Designing a minibinder for a tryptophan synthase beta chain-like PALP domain-containing protein

Target sequence: MTHNTEGFDITSSDALDPTTRFYDWMSYEILNSSPDYCFIPFGTGNLYENILNINKREVSSDHHDPRFQGNVEKLRWCNFIGATTNNPDTEADKLYSPYLPFVHYSEQWIKLYRYAGYCGRESDVALIKESYLDEAMKIASSQGVICEPSGIAGLAVMLQMKGTLPRNKKMLIVNTGKTKMPK

Starting binder: MLIEAIIDDDGNTVLIFKQDGLYITTRHDPANDLIEMIVEDEDGNVLSSAEGDDIQELIKEVFR

In silico complex, binder last:
Amino acid sequence: MTHNTEGFDITSSDALDPTTRFYDWMSYEILNSSPDYCFIPFGTGNLYENILNINKREVSSDHHDPRFQGNVEKLRWCNFIGATTNNPDTEADKLYSPYLPFVHYSEQWIKLYRYAGYCGRESDVALIKESYLDEAMKIASSQGVICEPSGIAGLAVMLQMKGTLPRNKKMLIVNTGKTKMPK
Amino acid sequence: MLIEAIIDDDGNTVLIFKQDGLYITTRHDPANDLIEMIVEDEDGNVLSSAEGDDIQELIKEVFR
């Protein structure tokens, strides 16, 4: 199944793709945390889109999914930052795509979501810098998190934005590597 | 997996990891070449702490 042409599903991508049920579980874990910022690795954008589509549904609905246990008022203010790259030589190789429509289509779609109040006004897709990716890997691996560079790109972007991010706000970094955090 | 982060009043990055029922918090202060690490239980009791410039040595120290 090709996710590239279905990355911006309008109605049914989640129902047709078994991977989407896993993304729904993760999306509700994120939304239930009520973060001020959420940083997500962005290759094709499938996870990013899944999170925002669920955020939109819960913001817009009078009847919430039983998995949602968060604060609806906070959902419209949460800033979702996708971490991507246009560098073909990146260590985050799973995030690189020469296929322009992923990034371009997402930018237009995210703008509409911001205007409609389905997410925070700073929601966007940002480019990683390799030096910050190296720093993020060092930090994560030292904590016993087995990860790959593509999976920890959200931490890299958070570190890049550190000087402009607000202080004392809840930041949530999504690690999509092939590892789970040691319990 | 989800990692919680805060930028504190001094502009330093604080990361919070949950591991085996424990909360491991690190504060990264590169201006002073310093990392502070605190291990707490789920009730907020401080079980161990350390500081230094090498996070891999700190993790060994707090779990000795």

All structures and binding effects here are computed rather than measured, and may be mistaken.

1. Problem: With the starting binder as the template, how does p.Asp8Ser + p.Asn12Glu + p.Gln19Lys + p.Asp20Glu fare? Solution: The mutant ranks lower. Binder positions 8 and 19 still only graze the target, position 20 stays clear, and Glu12 loses a faint contact with target Lys162. These small shifts do not explain the drop.

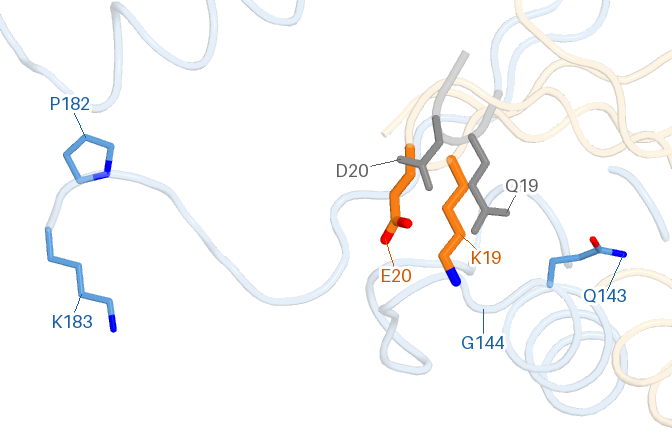
Replacements p.Gln19Lys + p.Asp20Glu near target Gln143 and Gly144, with old side chains gray, new ones orange and target residues blue. Only one of the repeated predictions is pictured each time, with dashes for its possible hydrogen bonds; some don't hold up in repeat predictions, and the text doesn't count them.

2. Problem: What follows from p.Ala5Phe + p.Asp20Pro? Solution: The mutant ranks far worse, with no reliable binding pose. In the binder's first strand, Ala5 hydrogen-bonds to the backbone of target Met171 and rests against that residue. Phenylalanine may crowd this pairing, or proline may strain the binder's loop at position 20.

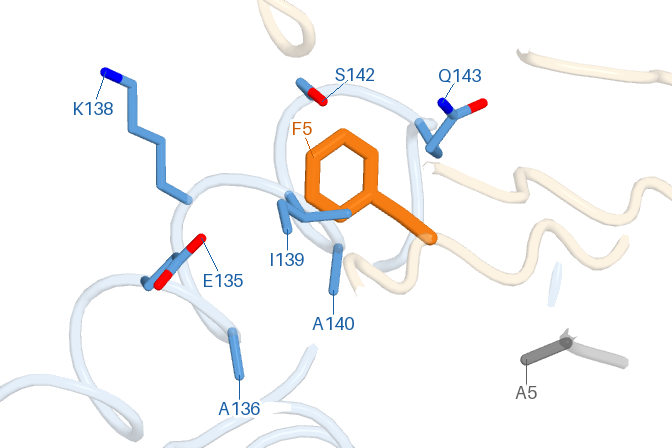
Replacement p.Ala5Phe, overlaid on the template's pose, with target Lys138, Ile139 and Gln143.

3. Problem: How does p.Thr13Ile + p.His28Phe compare? Solution: Predicted binding is improved. On the binder's second strand, Ile13 presses against target Met158 and Lys162, which threonine only brushed. On the third, Phe28 keeps histidine's contact with target Ile139. Both replacements plausibly suit these greasy helical surfaces, and this mutant becomes the template.

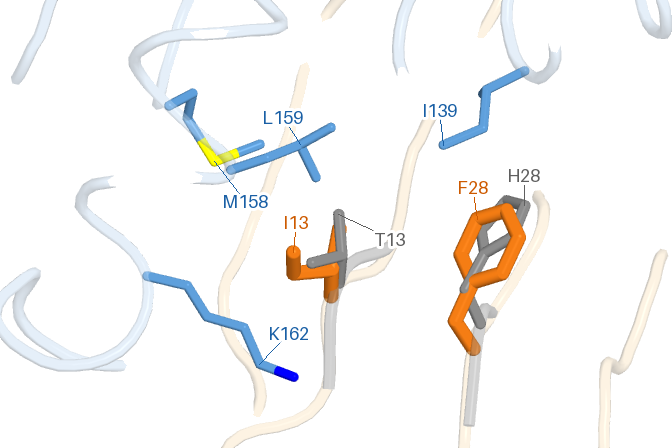
Replacements p.Thr13Ile + p.His28Phe with target Ile139, Met158 and Lys162.

4. Problem: Does p.Ala31Asp + p.Ile59Val make a difference? Solution: Predicted binding is essentially unchanged. Binder loop position 31 stays off the target, while Val59 in the binder's helix settles against target Ser142, which isoleucine only skimmed. The template is kept.

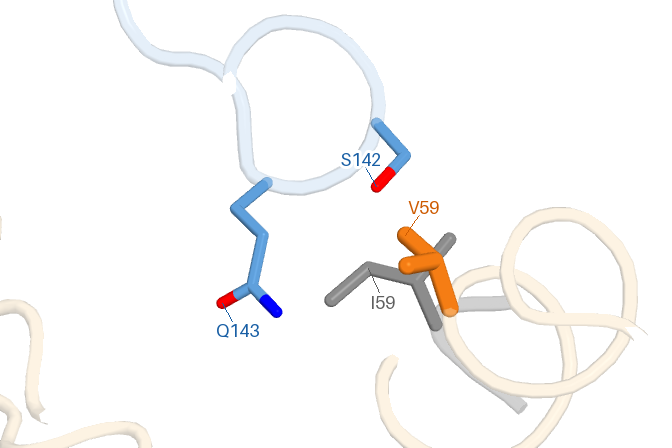
Replacement p.Ile59Val with target Ser142 and Gln143.

5. Problem: What about p.Glu4Gly + p.Leu15Phe? Solution: The mutant ranks about level and is not adopted. Binder Gly4 gives up glutamate's contact with target Lys170. Phe15 retains target Leu155 and reaches Ile139, but binder Phe28 loses Ile139, so gains and losses may cancel.

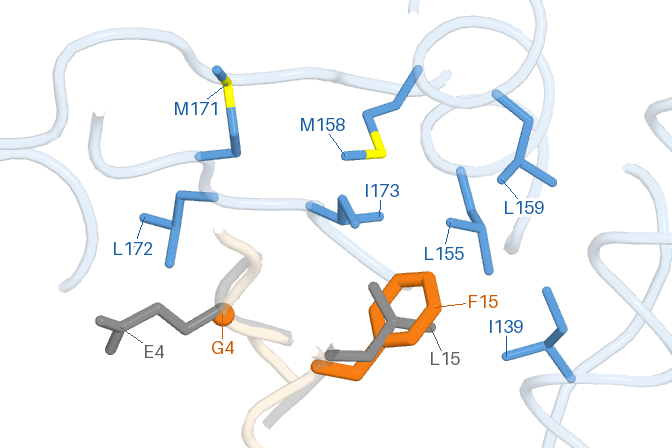
Replacements p.Glu4Gly + p.Leu15Phe with target Ile139, Leu155 and Met171.

6. Problem: Where does p.Ile7Leu + p.Phe28Val + p.Pro30Leu rank? Solution: Far lower. Yet binder Leu7 preserves the contacts with target Lys162, Leu165, Arg167 and Asn168, Val28 still meets target Ile139, and loop position 30 remains marginal. Binder Ile13 shifts from target Met158 to Leu159, but the contacts offer no clear cause for so large a fall.

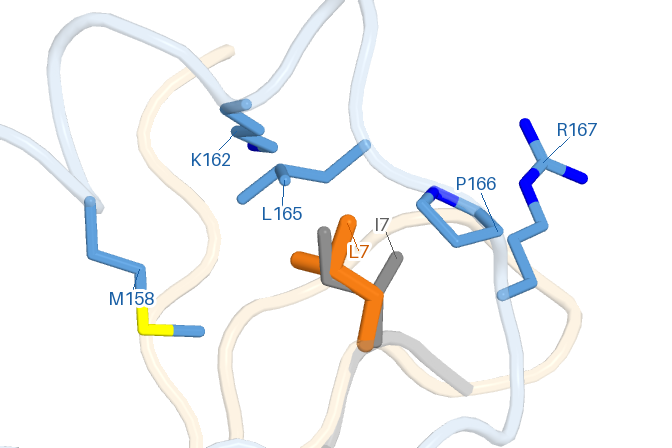
Replacement p.Ile7Leu with target Lys162, Leu165 and Arg167.

7. Problem: What is the effect of p.Gln19His + p.Pro30Lys + p.Glu40Arg? Solution: The mutant ranks higher and becomes the template. Binder His19 drops glutamine's faint contacts around target Gly144, Lys30 merely grazes target Lys162, and Arg40 makes no lasting contact. Elsewhere, binder Gly11 regains a hydrogen bond to target Lys162 and Thr26 meets target Gln143, while other contacts fade. Any benefit seems indirect.

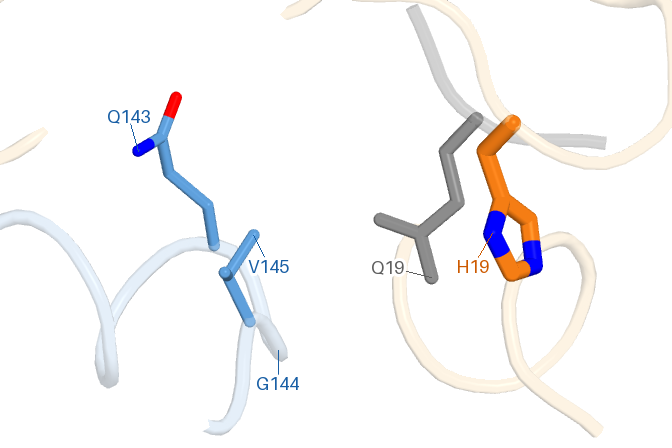
Replacement p.Gln19His with target Gln143, Gly144 and Val145.

8. Problem: How does the binder respond to p.Ile13Gln + p.Phe17Ile + p.Asn32Phe + p.Leu34Gln? Solution: Predicted binding is sharply reduced, and no dependable pose emerges. In the template, Ile13 covers target Met158, Phe17 meets Val145, and loop residues Asn32 and Leu34 respectively hydrogen-bond to target Glu135 and touch Ser142. Losing nonpolar packing and a hydrogen bond together could account for this.

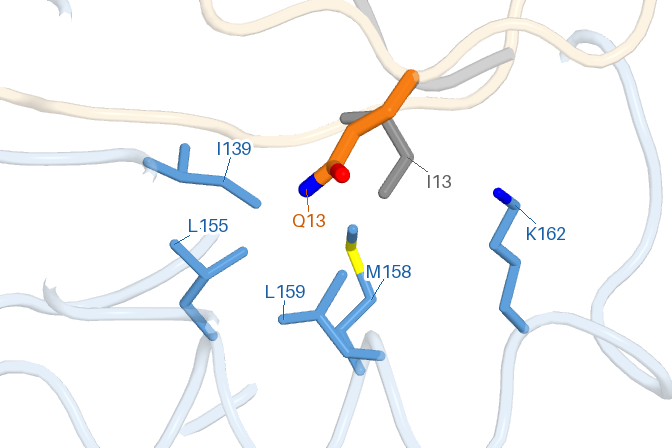
Replacement p.Ile13Gln, overlaid on the template's pose, with target Met158, Leu159 and Lys162.

9. Problem: What does p.Gly11Val + p.Ile59Asn + p.Phe63Tyr do? Solution: It ranks much worse, and its placement is uncertain. Binder Gly11 makes a backbone hydrogen bond to target Lys162, perhaps in a shape valine cannot adopt. Binder Ile59 leans on target Gln143 and Phe63 skims it, so making this helix face more polar may also hurt.

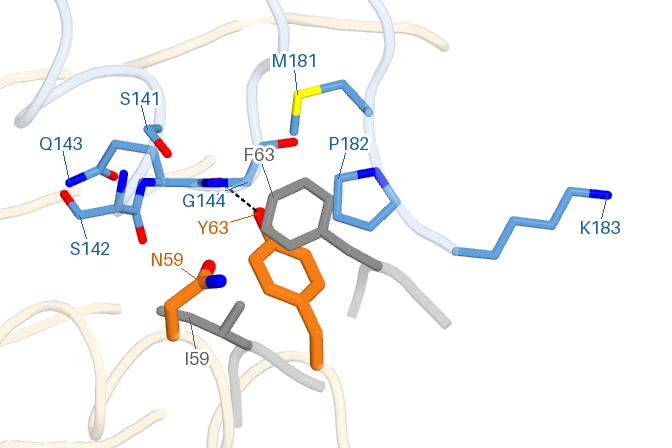
Replacements p.Ile59Asn + p.Phe63Tyr with target Gln143, Gly144 and Met181.

10. Problem: How does p.Ile3Phe + p.Glu4Asp + p.Ile13Asn + p.Ala31Met turn out? Solution: It is predicted to diminish binding greatly, leaving no trustworthy pose. Binder Ile3 pairs with the backbone of target Ile173, Glu4 lies against Lys170, and Ala31's backbone bonds to Lys138. Aspartate is a poor strand former, and Asn13 removes nonpolar cover from target Met158, though neither is tested alone.

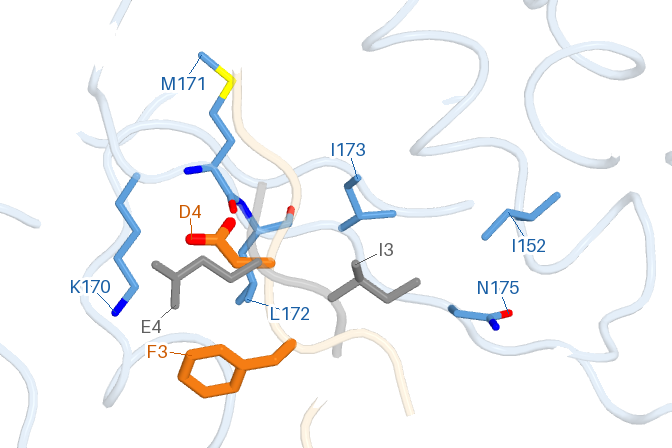
Replacements p.Ile3Phe + p.Glu4Asp, overlaid on the template's pose, with target Lys170 and Ile173.

11. Problem: What happens with p.Ala5Ile + p.Asp9Gln + p.Phe17Ala? Solution: The mutant ranks lower. Binder Ile5 keeps the backbone pairing and adds contact with target Ile173. However, Gln9 loses aspartate's hydrogen bonds to target Arg167 and Asn168, and Ala17 no longer reaches target Val145. These losses probably outweigh the gain.

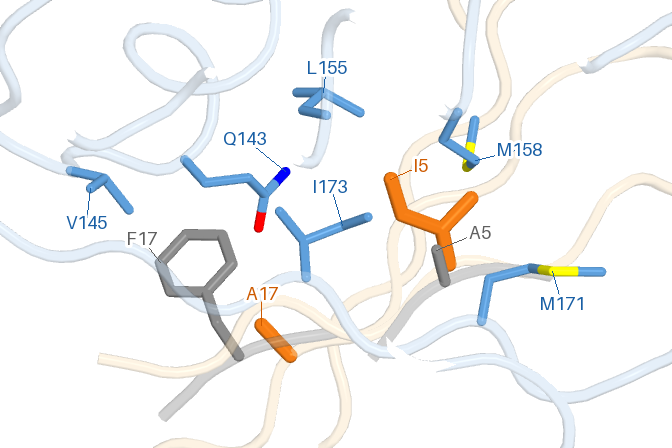
Replacements p.Ala5Ile + p.Phe17Ala with target Val145, Met158 and Ile173.

12. Problem: How does p.Leu2Tyr + p.Ile3Tyr + p.Asp8Arg + p.Asp33Glu perform? Solution: It is predicted to boost binding and becomes the template. Binder Tyr2 keeps leucine's contacts with target Glu29, Ile30, Leu172 and Val174, adding a hydrogen bond to Glu29. Tyr3 retains the backbone pairing, nestles against target Ile152, Ile173 and Asn175, and hydrogen-bonds to Gln143. Arg8 gains a backbone hydrogen bond to target Arg167 as Asp9 loses one, while Glu33 forfeits a salt bridge to target Lys138. Tyrosine's ring and hydroxyl plausibly suit these partly greasy, partly polar sites.

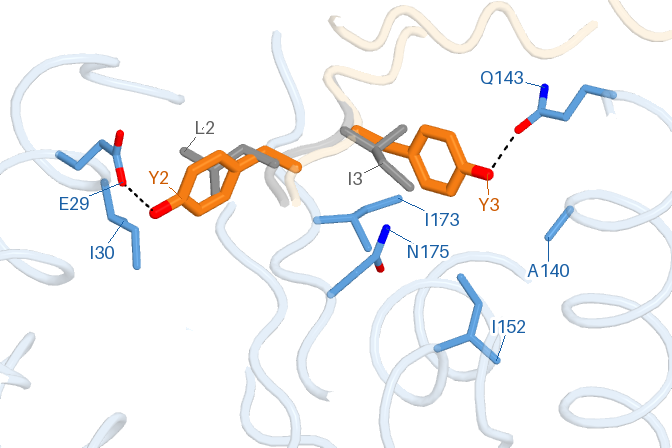
Replacements p.Leu2Tyr + p.Ile3Tyr with target Glu29, Gln143 and Ile173.

13. Problem: What comes of p.Tyr2Leu + p.Tyr3Ile + p.Phe28His? Solution: The mutant ranks far lower and lacks a credible pose. It removes the hydroxyls that bond to target Glu29 and Gln143 and puts a more polar ring beside Ile139. Still, the starting binder docks with these same residues, so the contacts do not fully explain the collapse.

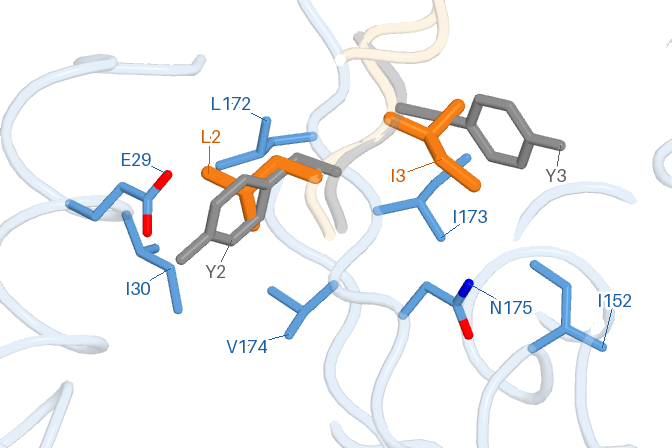
Replacements p.Tyr2Leu + p.Tyr3Ile with target Glu29, Ile152 and Ile173.

14. Problem: How does p.Ile6Asp + p.Asp9Trp measure up? Solution: Predicted binding is greatly reduced, with no convincing complex. Binder Ile6 rests on target Asn168, and Asp9 hydrogen-bonds to it. Aspartate may weaken the binder's strand, while bulky tryptophan probably cannot reproduce that bond.

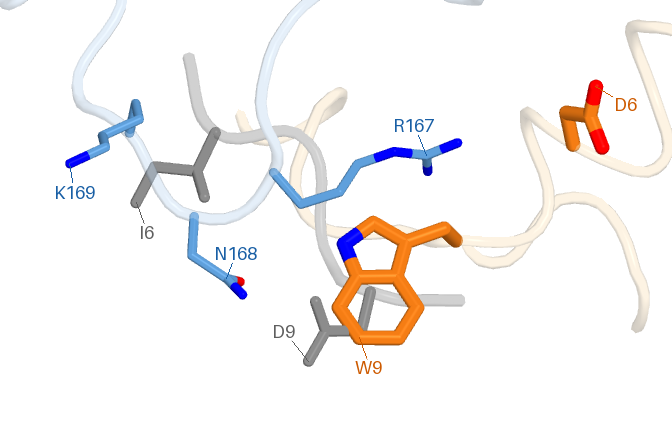
Replacements p.Ile6Asp + p.Asp9Trp, overlaid on the template's pose, with target Arg167, Asn168 and Lys169.

15. Problem: What results from p.Tyr2Lys + p.Ala5Glu + p.Phe63Leu? Solution: It ranks much worse, and no pose is assured. Binder Lys2 replaces the ring lying on target Ile30, Leu172 and Val174, and Glu5 likely brings a charge near target Met171. Leu63 shrinks the side chain touching target Gly144 and Met181. Charges on nonpolar surfaces are a plausible cause.

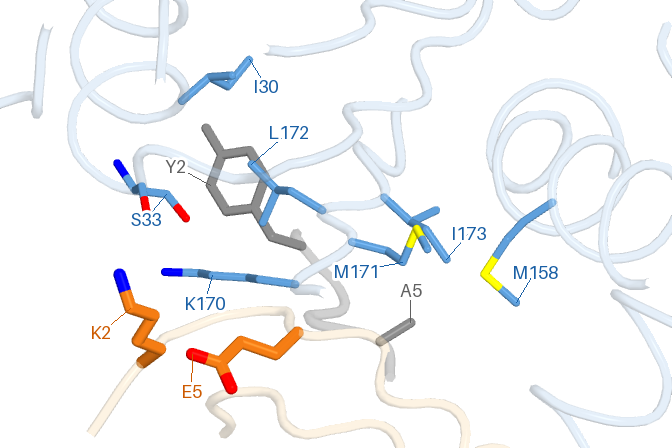
Replacements p.Tyr2Lys + p.Ala5Glu, overlaid on the template's pose, with target Ile30, Met171 and Leu172.

The best design is mutant 12, which also carries the replacements of mutants 3 and 7 and ranks far above the starting binder.

Final binder: MYYEAIIRDDGNIVLIFKHDGLYITTRFDKANELIEMIVRDEDGNVLSSAEGDDIQELIKEVFR

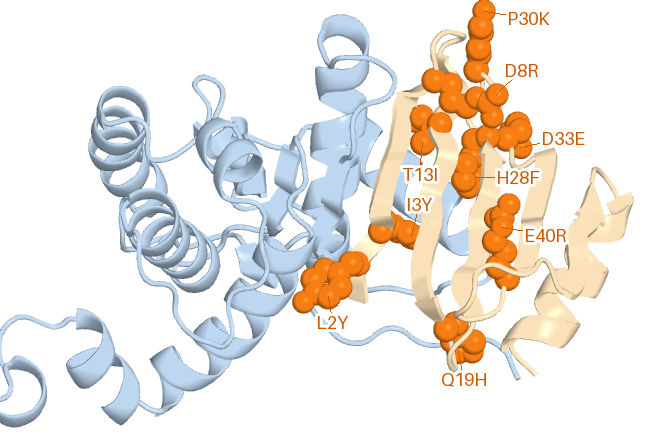
The final complex, with the target pale blue, the binder pale orange and side chains differing from the start as orange spheres.

The predictions favor a binder whose first strand pairs, through positions 1, 3, 5 and 7, with the backbone of target Asn175, Ile173, Met171 and Asn168. They favor tyrosines at binder positions 2 and 3, reaching target Glu29 and Gln143, alanine at 5, isoleucines at 6 and 7, and glycine at 11. Nonpolar Ile13, Phe17 and Phe28 cover target Met158, Val145 and Ile139, while binder Ile59 and Phe63 meet target Gln143 and Met181. Small polar Asp9 and Asn32 supply hydrogen bonds to target Asn168 and Glu135.

The predictions argue against charges at binder positions 2, 5 and 6, bulk at 5, 9 and 11, amides at 13 and 59, and smaller side chains at 17. Because replacements always come in groups, each of these preferences remains an inference.